Q: What chemical problem does this site pose?

A: The target, the archaeal UPF0215 protein AMDU4_FER2C00053G0020, exposes a strand edge beside a largely nonpolar helix face, with charged residues around both. A binder has to satisfy backbone hydrogen bonds, cover greasy side chains and accommodate those charges. All structures and binding outcomes here are computed predictions, not measurements.

Q: The target sequence is: MKSGLRILGLDDGPFKRDSDTKTVLVGVLMRVNSYVEGISVRNITVDGIDSTETILSMVYGRFREDIDFIMSNGITFAGFNIMDISTINQATGIPIISITRKKPDMDSMFSALELHFSDYAERIEILKKTSVNEIGYDGKKLYINCSGISQNEAIYLIKKTTVMGNIPEPIRMAHLIATAIINGESHGKT

The starting 64-residue minibinder is: MDENKKKLKKMLKKAKNPKIVKLIKEILKSGYGISPELVEQIDKAVDEDPVEIDVFDDFDEEEE

How do they meet?

A: Binder residues 52 to 55 pair with the target strand at I39 and V41, while the binder's second helix lies against the target helix around L176 to I181. From here on, residues belong to the binder unless labelled as the target's, and each design modifies the best design so far.

Q: E26 rests on target L176 and A180, and D57 grazes target E37 and R62. How would you categorise E26N with D57G?

A: Strongly affinity-reducing, in the prediction. No reliable pose emerges. Asparagine may suit the nonpolar patch poorly, or glycine may make the end of the strand too flexible.

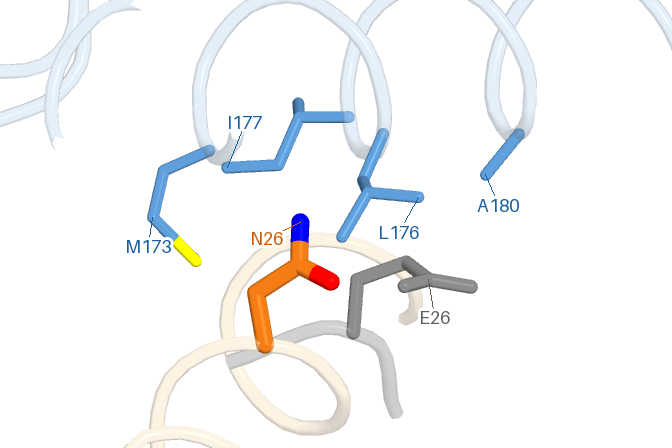
E26N on the earlier pose near target L176 and A180, with the old side chain gray, the new one orange and target residues blue. Each close-up shows one of several predicted models, with close polar atoms joined by dashes; the discussion ignores those that don't recur across predictions.

Q: P50 brushes target V41 and I181, and V51 touches target N43. Do P50V and V51K disrupt association?

A: Yes, predicted association is severely disrupted, and the binder cannot be placed with confidence. A lysine near target R42 could be repelled, though the two mutations cannot be separated.

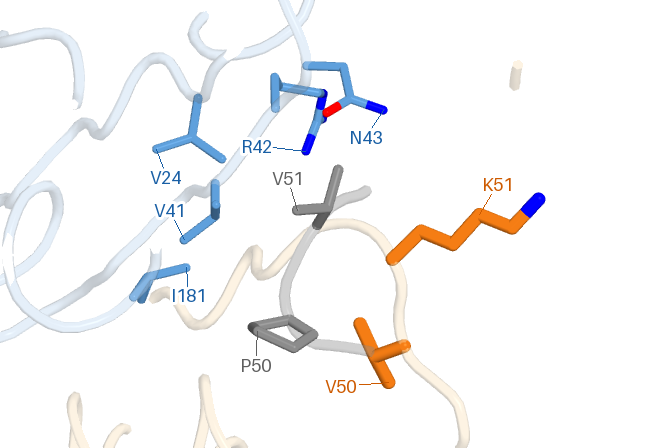
P50V and V51K on the earlier pose, near target V41, R42 and N43.

Q: L23 contacts target I39 and I177, and E26 lies on target L176 and A180. Do L23I and E26V tighten or loosen the modelled complex?

A: They tighten it greatly, and both are carried forward. I23 keeps target I39, while V26 covers target L176 and I177. K22 gains target I181, although K19 loses its salt bridge to target E185. Replacing a carboxylate with hydrocarbon on a greasy surface plausibly helps, but the credit belongs to the pair.

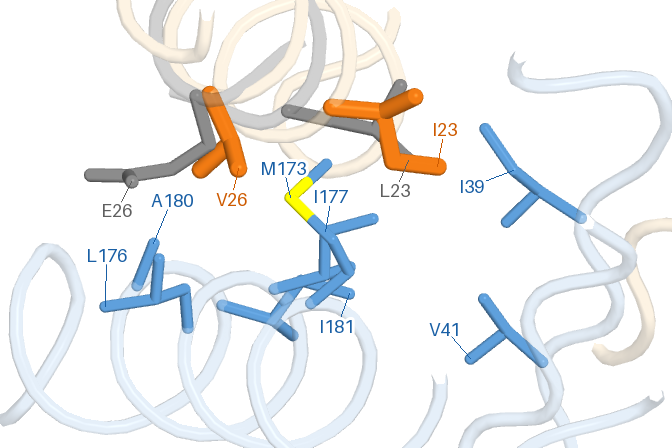
L23I and E26V beside target I39, L176 and I177.

Q: I23 sits on target I39, and L38 on target V36 and E37. Where do I23L and L38I fall?

A: They are predicted to reduce affinity sharply. L23 trades target I39 for I177, I38 retains only target E37, and K22 leaves target I181. These are isomer swaps, so the position of the side-chain branch probably matters at one site or both.

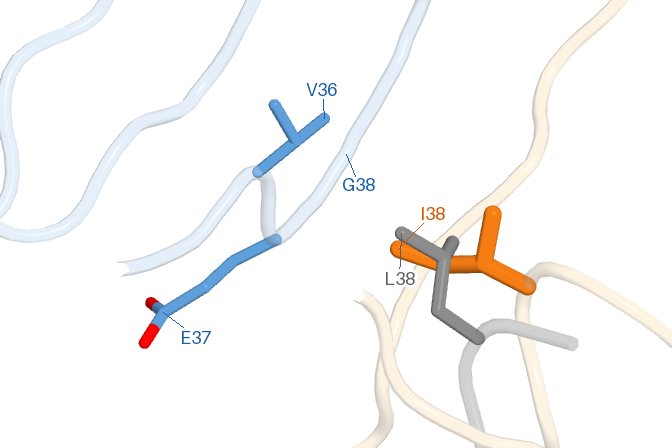
L38I beside target V36, E37 and G38.

Q: K22 spans target A180, I181, G184 and E185. V55 and D57 hydrogen-bond through their backbones to target I39 and E37, and D60 forms a salt bridge with target R6. Do K22L, V55F, D57Q and D60W disrupt association?

A: No, predicted association is essentially unaffected, and they are not kept. L22 holds target A180 and G184, and F55 preserves the strand bond, but Q57 and W60 make no lasting contact. New contacts from S35 and L38 may offset the losses.

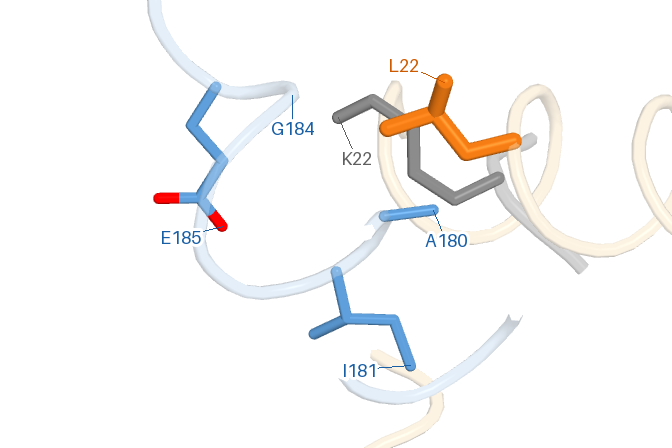
K22L beside target A180, I181, G184 and E185.

Q: S35 only skims target Y35, and V51 skims target V41 and N43. What do S35F and V51I do to the modelled complex?

A: They loosen it greatly. F35 reaches target Y35 and E37, but the binder shifts, I51 loses contact, I23 leaves target I39 and E52 loses its salt bridge to target R42. The added bulk may gain local contact at the expense of the overall fit.

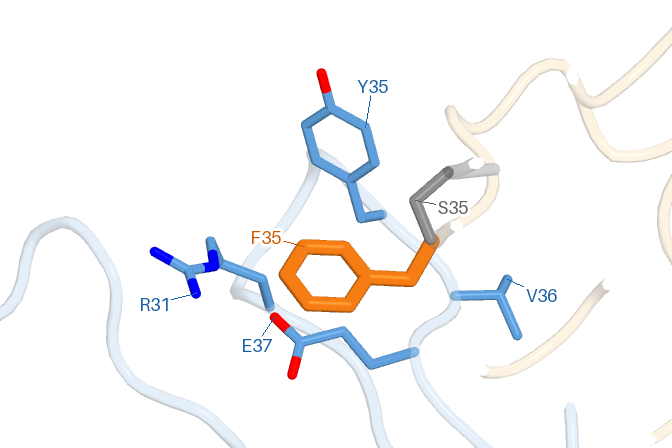
S35F beside target Y35, V36 and E37.

Q: V26 covers target L176 and I177, D57 bonds to target E37's backbone, D58 pairs with target R62, and F59 lies on target R6 and E37. How do you classify V26A, D57A, D58S and F59D?

A: As affinity-reducing in the model. A26 and A57 keep their partners, but S58 loses the salt bridge. D59 gains bridges to target R6 and R31 while approaching the target's acidic E37 and D66. That repulsion, the lost bridge or thinner packing at position 26 could each contribute.

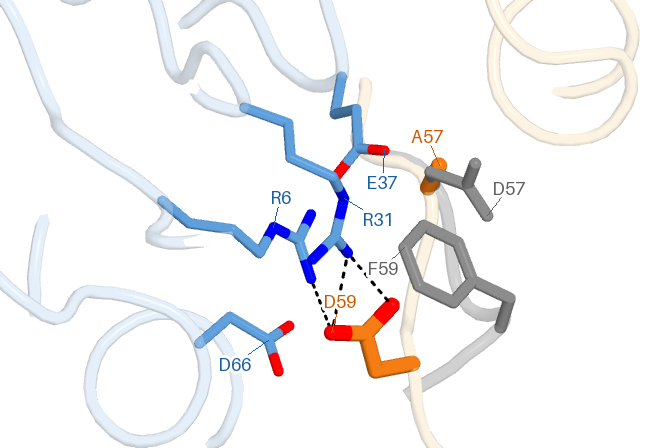
F59D and D57A near target R6, R31, E37 and D66.

Q: I27 and V55 both touch target I39, V55 also through a backbone bond. Is association disrupted by I27V and V55Y?

A: No, it is predicted to stay about level, and neither is kept. The pose moves, V27 hardly reaches target I39 and Y55 loses contact, while S35 gains a backbone bond to target V36. The contacts do not readily explain so little change.

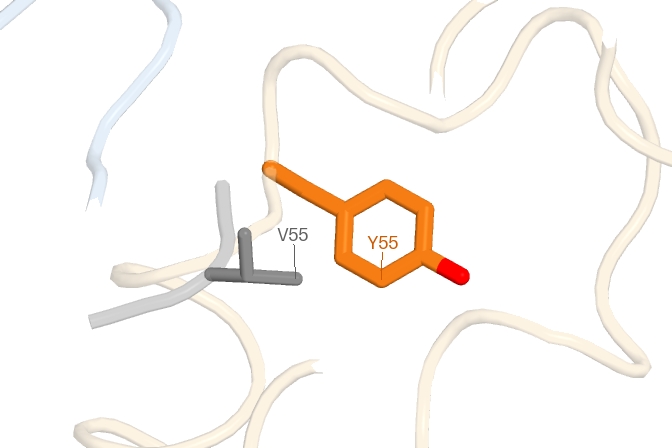
V55Y, with the old binder laid onto the new pose and no target residue close enough to draw.

Q: V21 has no stable target contact, K22 spans target A180 to E185, G33 bonds to the backbones of target S34 and V36, and V51 grazes target V41 and N43. Do V21K, K22E, G33K and V51E tighten or loosen the modelled complex?

A: They tighten it, and all four are carried forward. E51 hydrogen-bonds to target N43, and K33 adds packing on target Y35 while keeping the backbone bonds. E22 stays on target A180 and I181, K21 touches nothing steadily, and K19 regains its bridge to target E185. The added interactions are a plausible cause, though no mutation is isolated.

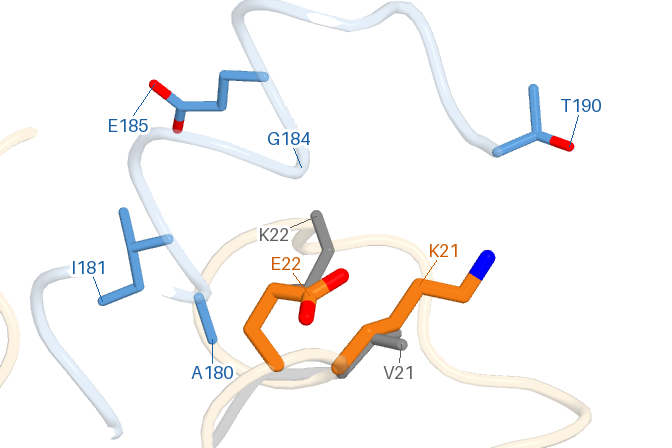
K22E and V21K, with target A180, I181, G184 and E185.

Q: K19 meets target I181 and E185, and Y32 nestles among target residues including M30, E169 and M173. I53 pairs with target V41, and F56 lies on target R62 and F63. Which category fits K19N, Y32W, I53M and F56E?

A: Strongly affinity-reducing, by prediction, with no trustworthy pose. Tryptophan may crowd its site, and glutamate removes an aromatic contact, but with four interface positions changed the cause remains open.

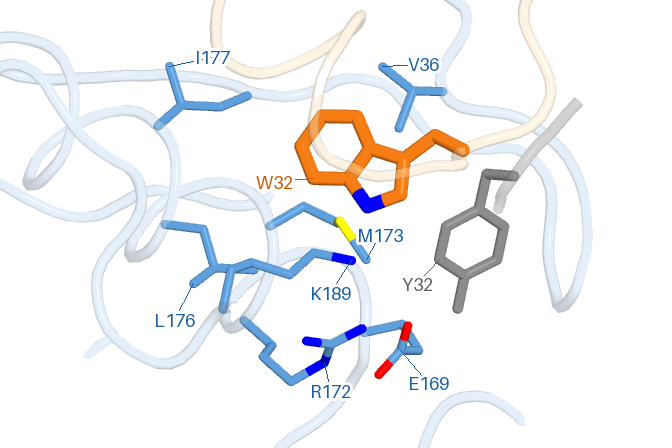
Y32W near target V36, E169, R172 and M173.

Q: Besides its broad packing, Y32 hydrogen-bonds to target E169, while P50 has no persistent contact. Do Y32A and P50D disrupt association?

A: No, predicted association is promoted, and both are carried forward. A32 only brushes target V36 and M173, D50 makes no stable contact, and I34 now rests on target V36. The contacts do not explain the gain well. Perhaps the smaller side chain lets the loop settle, or the added acid suits the region near target R42.

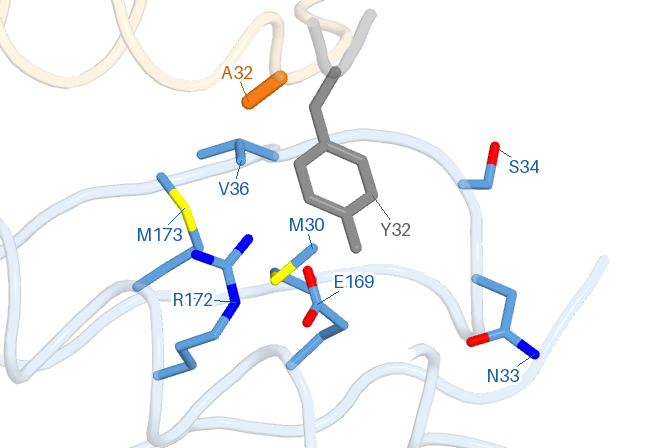
Y32A near target M30, V36, E169 and M173.

Q: I53 packs against target V41 and bonds to it and target R42 through its backbone. D58 just reaches target R62. How does the modelled complex respond to I53V and D58S?

A: It loosens greatly. The binder shifts, neither new residue holds contact, and E52 loses target R42. Weaker anchoring of the strand or the segment after it may be responsible.

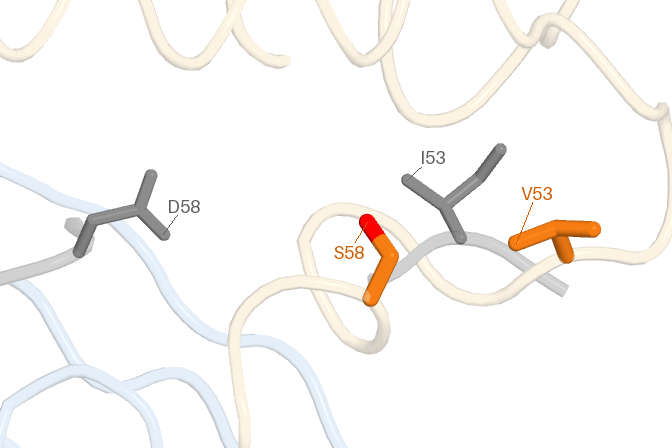
I53V and D58S, with the old binder laid onto the new pose and no target residue close enough to draw.

Q: The binder's E37 has no steady partner, and I53 lies along target V41. How would you categorise E37G with I53V?

A: Affinity-neutral in the model, so they are not kept. G37 remains out of contact, and V53 keeps its packing and backbone bond with target V41. Valine can evidently serve here, which suggests the previous loss involves D58S, alone or in combination.

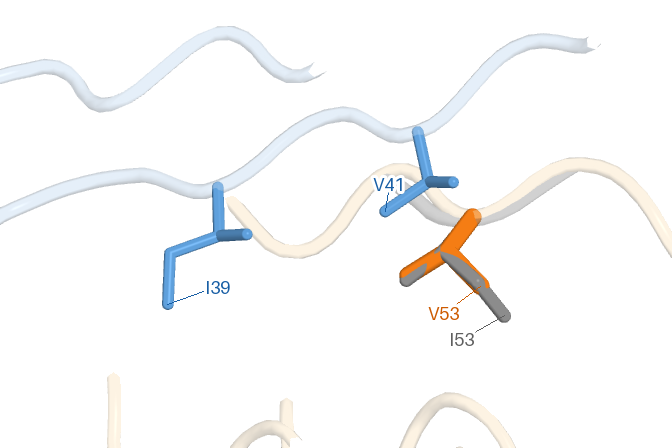
I53V beside target I39 and V41.

Q: I34 rests on target V36, S35 skims target Y35 and V36, E51 bonds to target N43, and I53 pairs with target V41. Do I34V, S35P, E51A and I53V disrupt association?

A: Yes, predicted association is disrupted. V53 keeps its contacts and P35 meets target Y35, but V34 scarcely reaches target V36 and A51 cannot make the hydrogen bond. Those two shortened side chains are the likeliest causes.

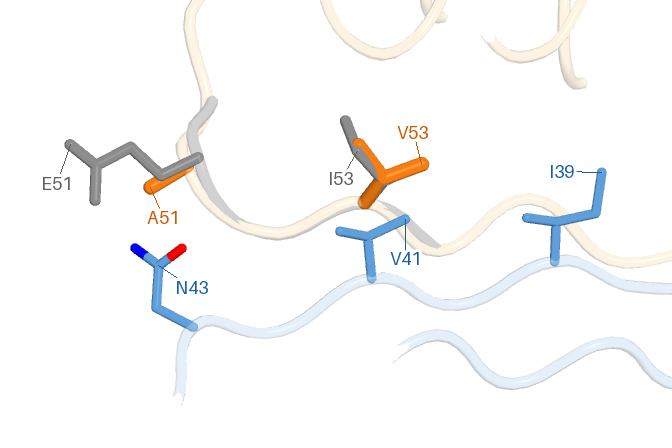
I53V and E51A near target I39, V41 and N43.

Q: D54 hydrogen-bonds to target S40 and forms a salt bridge with target R42, while E62 has no lasting contact. Do D54R and E62M tighten or loosen the modelled complex?

A: They loosen it greatly. Neither new residue holds the target, the pose shifts, and the links from E52 to target R42 and I53 to target V41 disappear. An arginine facing target R42 probably turns attraction into repulsion.

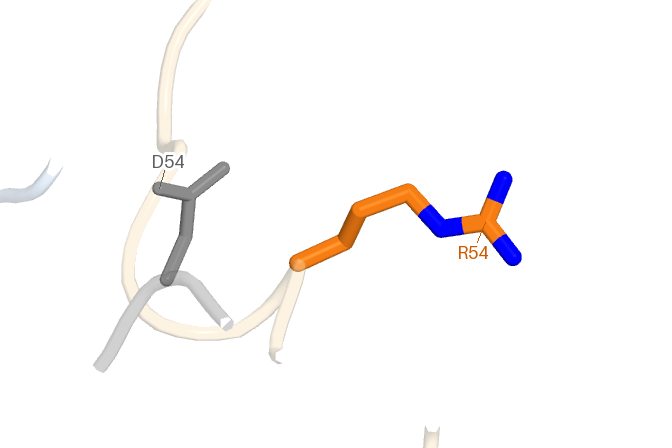
D54R, with the old binder laid onto the new pose and no target residue close enough to draw.

Q: K19 touches target V41 and I181, K33 meets target Y35 and V36, and E52 and D54 both pair with target R42. How do you classify K19L, K33R, E52R and D54Y?

A: As sharply reducing predicted affinity. L19 and R33 preserve their contacts, but R52 and Y54 lose theirs, and I53 comes off the target strand as the binder moves. Removing both acidic partners of target R42 is the probable reason.

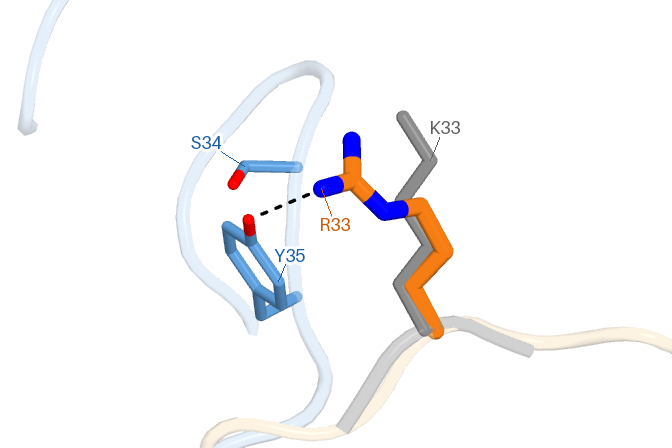
K33R beside target S34 and Y35.

Q: S35 lightly touches target Y35 and V36, and V46 has no steady contact. Do S35P and V46A disrupt association?

A: No, predicted association is about the same, and they are not kept. P35 leans on target Y35, and A46 stays out of contact. Proline seems tolerated, which supports attributing the earlier four-mutation loss mainly to I34V or E51A.

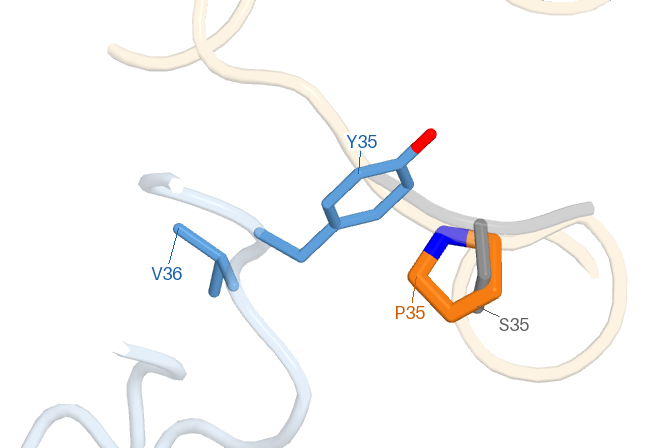
S35P beside target Y35 and V36.

Q: Which design is best overall?

A: The one carrying V21K, K22E, L23I, E26V, Y32A, G33K, P50D and V51E. It has a confidently modelled interface and is predicted to bind far better than the start.

Its sequence is: MDENKKKLKKMLKKAKNPKIKEIIKVILKSGAKISPELVEQIDKAVDEDDEEIDVFDDFDEEEE

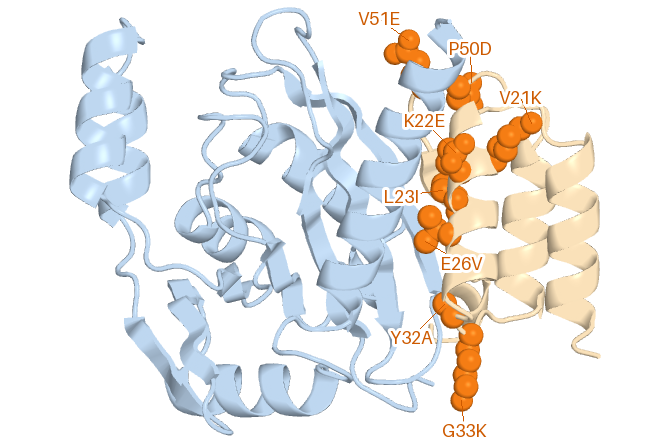
The final complex, with the target pale blue, the binder pale orange and side chains that differ from the start as orange spheres.

Q: What does this target want from a binder?

A: The predictions favor a strand through positions 53 to 57 whose backbone pairs with target V41, I39 and E37, with isoleucine or valine at 53 and F56 against target F63. They favor acids at 52 and 54 for target R42, and a hydrogen-bonding glutamate at 51 for target N43. On the helix, they favor branched nonpolar residues, with I23 on target I39 and V26 on target L176 and I177, while the side chains at 19 and 22 cover target I181. Around target Y35 and V36, they favor K33, I34 and L38, with no need for a large residue at 32.

Since the mutations come in groups, the cautions are inferences: avoid positive charge near target R42, extra bulk at 32 or 35, and serine at 58. More contact at one position does not guarantee better predicted binding, especially if it displaces the paired strand.